Engineer: The target is an ArsR family transcriptional regulator from Clostridia, with this sequence: MTQITLPHNHGESADELFSLLPAPQEFQTSAELFGLLSDESRLRIFWILCHYEECVINLSSLVGMSSPAVSHHLRQLKTRRLIVSHRSGKEVYYKAADTPQVHTLHSCLERLISLSDSTEHQTEVSNDTETR

The starting design is an 83-residue minibinder: MSPEQVERLRRAFFRAIAEALGGRRVNEWGVDDSFDFQMAEAEARTGRRPTLDDAEEALSRYLRRFYRRGPSRAFRLAFRSLR

Co-folded model of the target and the binder:
Amino acid sequence: MTQITLPHNHGESADELFSLLPAPQEFQTSAELFGLLSDESRLRIFWILCHYEECVINLSSLVGMSSPAVSHHLRQLKTRRLIVSHRSGKEVYYKAADTPQVHTLHSCLERLISLSDSTEHQTEVSNDTETR
Amino acid sequence: MSPEQVERLRRAFFRAIAEALGGRRVNEWGVDDSFDFQMAEAEARTGRRPTLDDAEEALSRYLRRFYRRGPSRAFRLAFRSLR
Repeated sequence: MTQITLPHNHGESADELFSLLPAPQEFQTSAELFGLLSDESRLRIFWILCHYEECVINLSSLVGMSSPAVSHHLRQLKTRRLIVSHRSGKEVYYKAADTPQVHTLHSCLERLISLSDSTEHQTEVSNDTETR
Repeated sequence: MSPEQVERLRRAFFRAIAEALGGRRVNEWGVDDSFDFQMAEAEARTGRRPTLDDAEEALSRYLRRFYRRGPSRAFRLAFRSLR
């Protein structure tokens, strides 16, 4: 094994720092997932599917996109096993997969959205009134 | 809140989301995750276990923001019964 000498010495040991690092392959998997979810529309579709099941046509209406564009996002999400599909009657329905990875991503997203809500609440006024 | 109160509120939250979705098929584990995260966020904000008021505020804000309406009638009635 090659000893690593850090270019800058801030009082740390290079050997100790390297023993604390996950393998590069572990970072690659996480980076791919974050890249997949970095698209705003795909992230919205994923969030919706964490809470209920829908077909392409309804998802298209919910997110204001064409069915081919939504189908493209669904394919990418399904290829990475973040969503699953099943046929019910004449329609194919999608939902978020029930896996530890998806639960973790969902919880992270819920927390980040919650933080944004707190910040934006300081600047928004009209949302505290509901019409009947 | 007692464990019993938490479970009654969880069911009311689930029912509120199901009503907002117009009877669409709800992904139960996702809604349960959202409930748990709202309780954890309320605890982080206050530094204590959420009170009924803390929970009502968090869950009502969540429903309004993500389901484009205030808390459902069923949710409001269920919450009042917990008092």

How does it sit on the target?

Analyst: The prediction finds no placement it can trust. All structures and outcomes here are computed rather than measured, so experiments might disagree.

Engineer: What does F37A do, in the binder's second helix?

Analyst: It is predicted to be neutral. Trimming the aromatic ring to a methyl group leaves the binder without a reliable pose, and the starting design remains the incumbent.

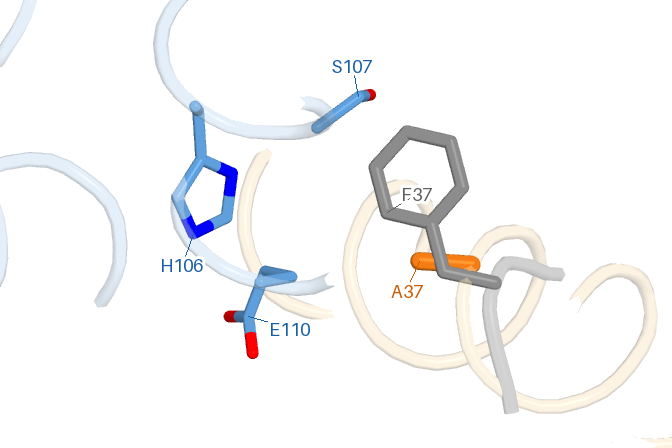
Close-up of F37A near target H106, S107 and E110, with the old side chain gray, the new one orange and target residues blue. Each close-up shows one of several predicted models, with close polar atoms joined by dashes; only those that persist from model to model count as bonds in the text.

Engineer: And S34A, F37P and Y62D together?

Analyst: That variant is predicted to be harmful and is dropped. Proline could disrupt the second helix, and aspartate replaces a ring with a charge in the third, but the pose is still uncertain and no single swap can be blamed.

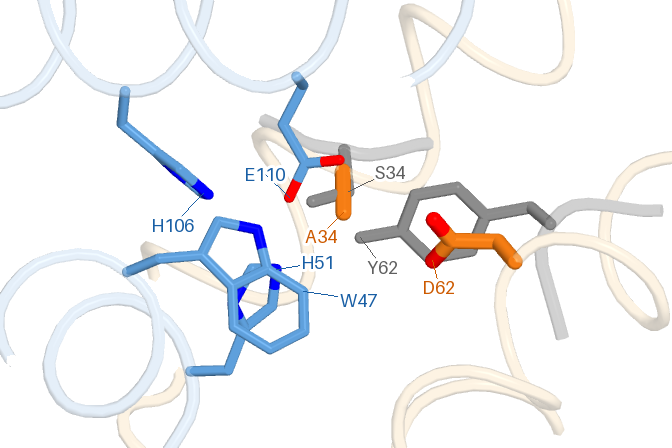
Close-up of S34A and Y62D with target W47, H51, H106 and E110.

Engineer: How about A40M, in the second helix?

Analyst: The swap is predicted to be harmless, with no real gain. The longer hydrophobic side chain does not settle the binder onto the target, so A40 stays.

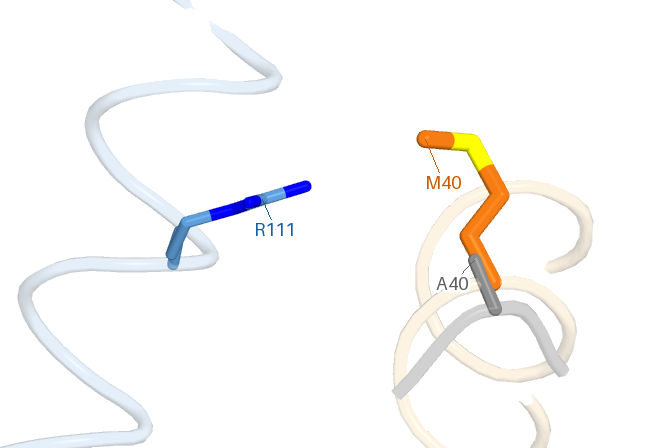
Close-up of A40M with target R111.

Engineer: What about reversing a charge in the fourth helix with R69E?

Analyst: R69E is predicted to be helpful, and this variant becomes the incumbent. The binder now adopts a definable pose, yet E69 has no lasting contact with the target. The effect may be indirect, through the binder's charge or fold.

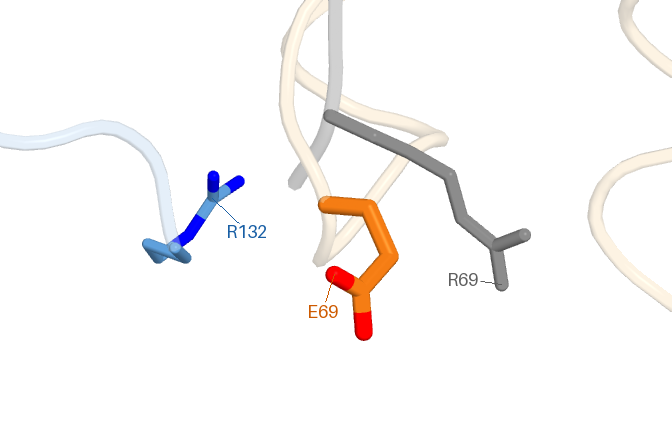
Close-up of R69E with target R132, the old binder laid onto the new pose.

Engineer: On that background, what do S34A, F37V and D53N do?

Analyst: Together they are predicted to be very helpful, and all are carried forward. In the second helix, S34 hydrogen-bonds to target H51 and H106, whereas A34 only grazes them and E110. F37 rests on target E110, while the smaller V37 fits against S107, E110 and R111. Position 53, in the third helix, has no steady contact either way.

Elsewhere, binder Q38 gains a hydrogen bond to target S114, and binder R61 and R65 reach target D117. Binder I17 leaves target Y52, and binder V31 leaves target H51. Smaller side chains may let the second helix seat differently, but no swap can be credited alone.

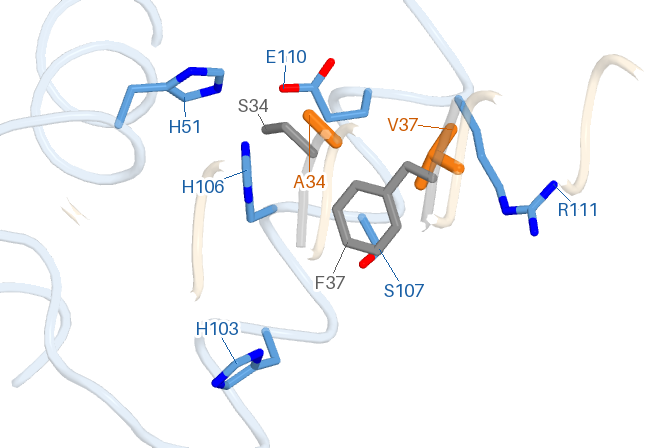
Close-up of F37V and S34A with target H51, H103, H106, S107, E110 and R111.

Engineer: What happens with Q5E, in the first helix?

Analyst: It is predicted to be very harmful, so Q5 stays. Neither side chain holds on to the target, and local contacts cannot explain the result. The third helix does change its grip: R65, F66 and Y67 lose their packing on target D117, I113 and W47 respectively, while binder Y62 gains a hydrogen bond to target H51.

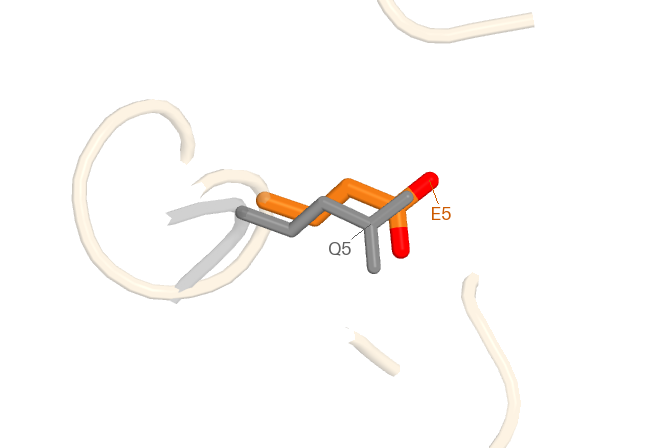
Close-up of Q5E, with no target residue near enough to be drawn.

Engineer: And R25D, in the loop after the first helix?

Analyst: This reversal is predicted to be strongly harmful and is discarded. R25 lies against target E53, forming a backbone-to-backbone hydrogen bond and a salt bridge. Aspartate keeps the backbone bond and packing but puts a negative charge beside E53, so repulsion is a likely contributor. The third helix also loses the same packing as with Q5E.

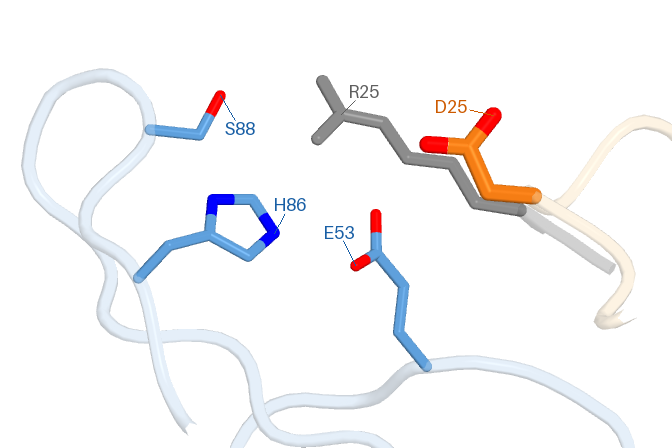
Close-up of R25D with target E53, H86 and S88.

Engineer: How does R25K compare with the incumbent?

Analyst: Lysine is predicted to be harmful too, though less so than aspartate. It retains the backbone bond and packing with target E53 but forms no salt bridge, and binder Y67 stops packing on target H51. Positive charge alone seems insufficient; arginine's reach and broad guanidinium group may matter. R25 is kept.

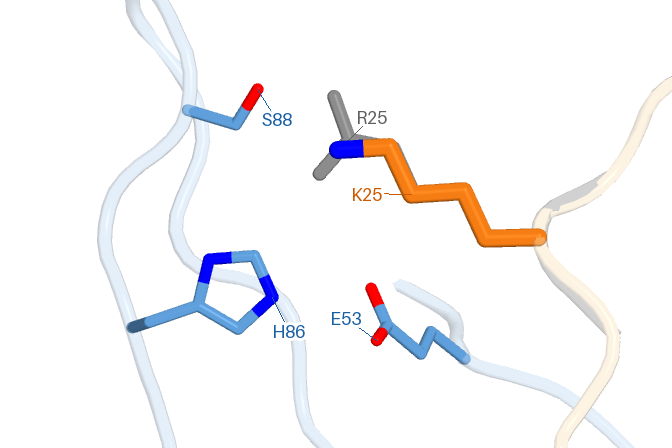
Close-up of R25K with target E53, H86 and S88.

Engineer: What does L21Q do, in the first helix?

Analyst: It is predicted to be very harmful, and the incumbent stands. Both side chains lie on target Y52, but a polar amide probably suits that ring less than leucine does. Binder I17 and V26 move onto Y52 as R24 leaves it, and binder R61 and R65 lose their hold on target D117.

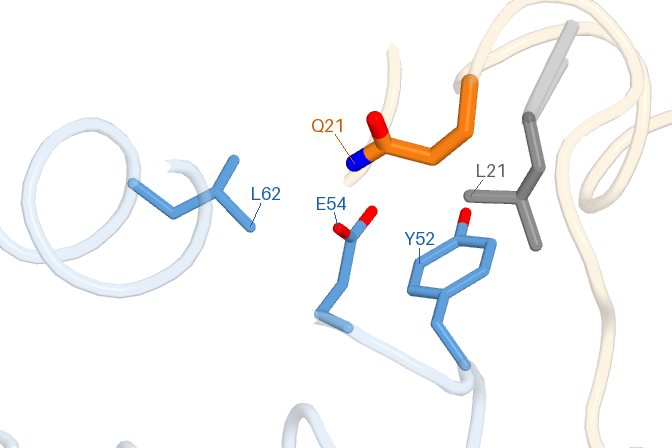
Close-up of L21Q with target Y52, E54 and L62.

Engineer: What about combining D33E, R45L and Y62F?

Analyst: The combination is predicted to be severely harmful and is set aside. In the second helix, E33 keeps the hydrogen bond and packing of D33 with target H103 and adds a bond to H106, while position 45 has no steady contact before or after. Binder Y62 packs on and hydrogen-bonds to target E110; phenylalanine lacks the hydroxyl and lies on target W47 and H51 instead. Contacts with target I113 and D117 also go. The missing hydroxyl is a plausible cause, but it is not isolated.

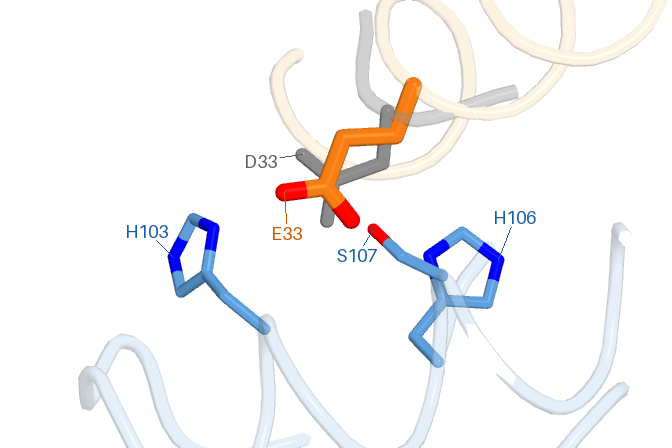
Close-up of D33E with target H103, H106 and S107.

Engineer: And N27Q with V37K and E41W?

Analyst: They are predicted to be very harmful, so none is kept. The binder no longer has a dependable pose. In the incumbent, loop residue N27 nestles against target C50 and H51 and hydrogen-bonds to their backbone, while E41, in the second helix, forms a salt bridge with target R111. Glutamine may be too long, tryptophan cannot make that bridge, and lysine at 37 would bring positive charge near R111. Any of these could contribute.

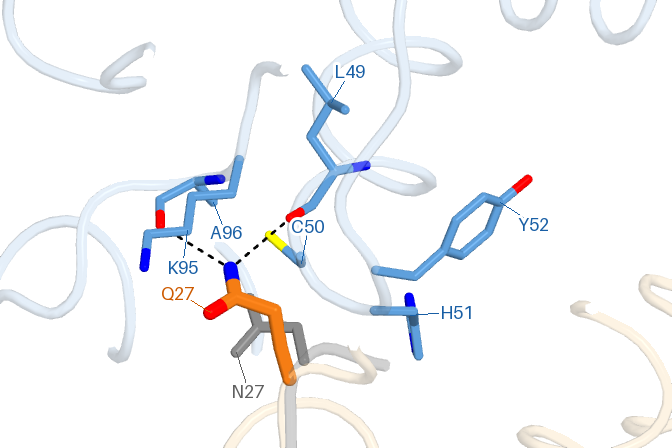
Close-up of N27Q with target L49, C50, H51, Y52, K95 and A96.

Engineer: How does R61M fare, in the third helix?

Analyst: It is predicted to be harmful, and arginine stays. R61 forms a salt bridge with target D117, whereas the uncharged methionine finds no steady partner. With no other contact changing, the lost charge pair is the likely reason.

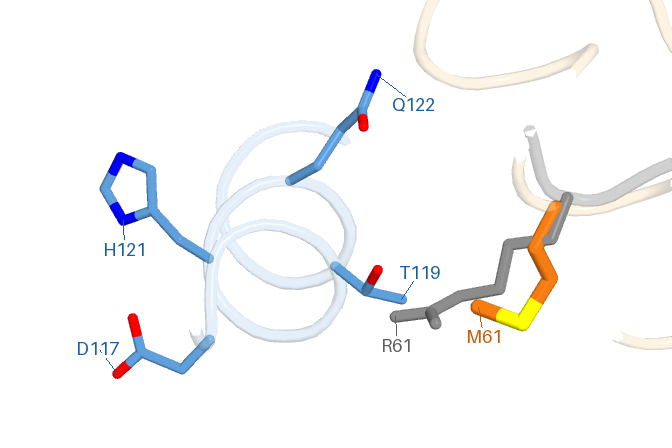
Close-up of R61M with target D117, T119, H121 and Q122.

Engineer: What about Q38D, in the second helix?

Analyst: That swap is predicted to be highly harmful and is rejected. Q38 hydrogen-bonds to target S114, and with aspartate the whole pose becomes uncertain. A shorter, negative side chain may both miss the serine and sit badly on a helix carrying target E110 and D117.

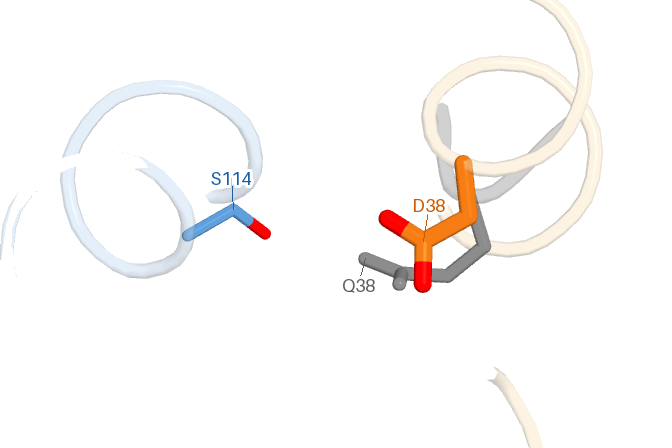
Close-up of Q38D with target S114, the variant laid onto the earlier design's pose.

Engineer: And Y67L, in the third helix?

Analyst: Leucine is predicted to be very harmful, leaving the incumbent in place. Y67 packs against target W47 and H51 and hydrogen-bonds to H51, while L67 keeps no stable contact. Binder Y62 and F66 pick up H51, and F66 leaves target I113. This patch seems to favor a ring with a polar tip.

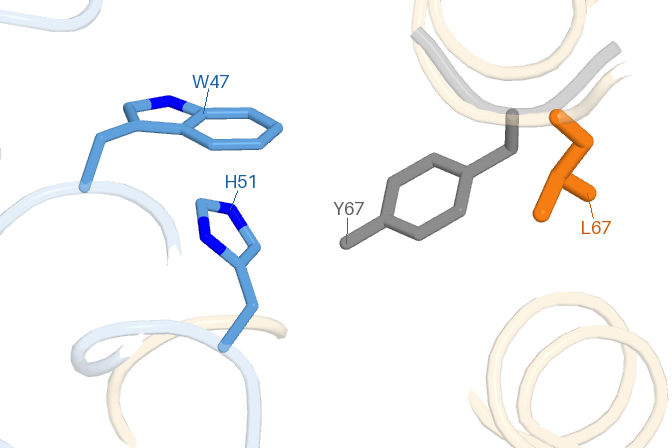
Close-up of Y67L with target W47 and H51.

Engineer: What does W29F do, in the second helix?

Analyst: It is predicted to be strongly harmful, so W29 remains. Tryptophan covers target A96, A97, D98, V102 and H103; phenylalanine reaches all but V102. The third helix also loses contacts with target I113 and D117. The larger ring may fill this site better and help hold the binder in register.

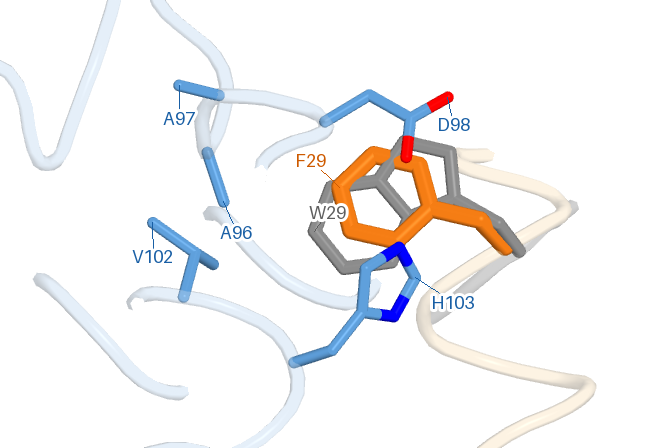
Close-up of W29F with target A96, A97, D98, V102 and H103.

Engineer: How about F66E, in the third helix?

Analyst: Glutamate is predicted to be harmful and is not adopted. F66 spans target W47 and I113, but E66 touches only W47. A charged group is probably a poor match for that hydrophobic surface.

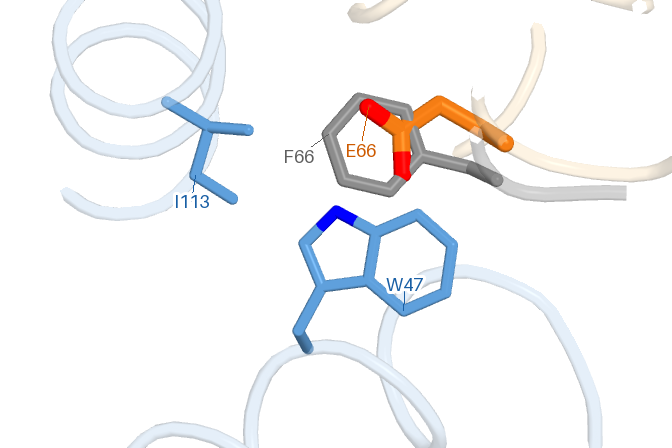
Close-up of F66E with target W47 and I113.

Engineer: And F66M?

Analyst: Methionine is predicted to be helpful, giving a new incumbent. It packs on target W47 and I113 just as phenylalanine does, so the contacts alone do not explain the gain. A flexible nonpolar chain may fit there more comfortably than a rigid ring.

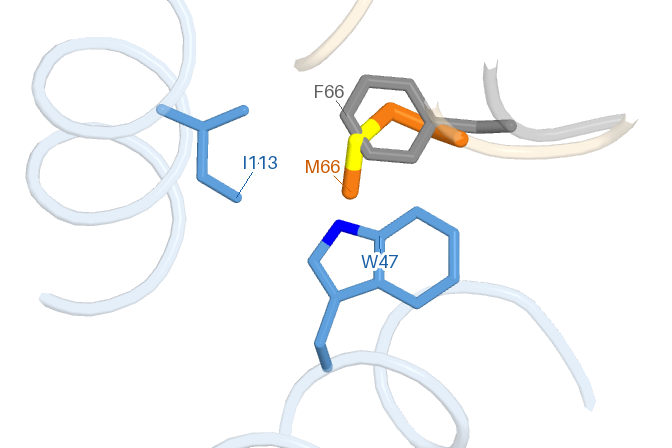
Close-up of F66M with target W47 and I113.

Engineer: Which design is best overall?

Analyst: The one carrying S34A, F37V, D53N, F66M and R69E. It is predicted to be far better than the start, with a confidently modelled interface. Its sequence is: MSPEQVERLRRAFFRAIAEALGGRRVNEWGVDDAFDVQMAEAEARTGRRPTLNDAEEALSRYLRRMYREGPSRAFRLAFRSLR

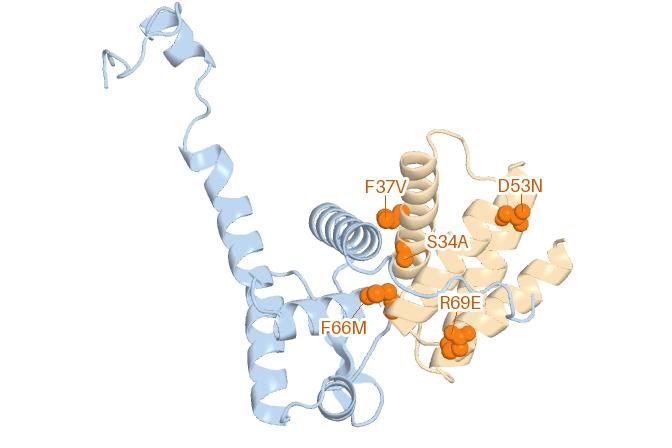
The whole final complex, with the target pale blue, the binder pale orange and side chains that differ from the start as orange spheres.

Engineer: What does this target want from a binder?

Analyst: Along the target's loop, the predictions favor hydrophobic L21 on Y52, R24 paired with E54, and arginine at 25 beside E53, although that last salt bridge is absent from the final model. Binder N27 supplies hydrogen bonds to the neighboring target backbone.

In the binder's second helix, they favor a large ring at 29 against target V102 and H103, D33 bonding to target H106 and S107, compact V37, and acidic E41 opposite target R111. Glutamine is preferred to aspartate at 38. In the third helix, they favor R61 and R65 at target D117, tyrosine hydroxyls at 62 and 67 for target E110 and H51, and flexible, nonpolar M66 across target W47 and I113.

They argue against negative charge facing target E53 or the W47 and I113 patch, a polar residue at binder position 21, and smaller side chains at 29 or 67. Charge changes away from the interface also call for care, since Q5E and R69E move the prediction in opposite directions without a steady target contact.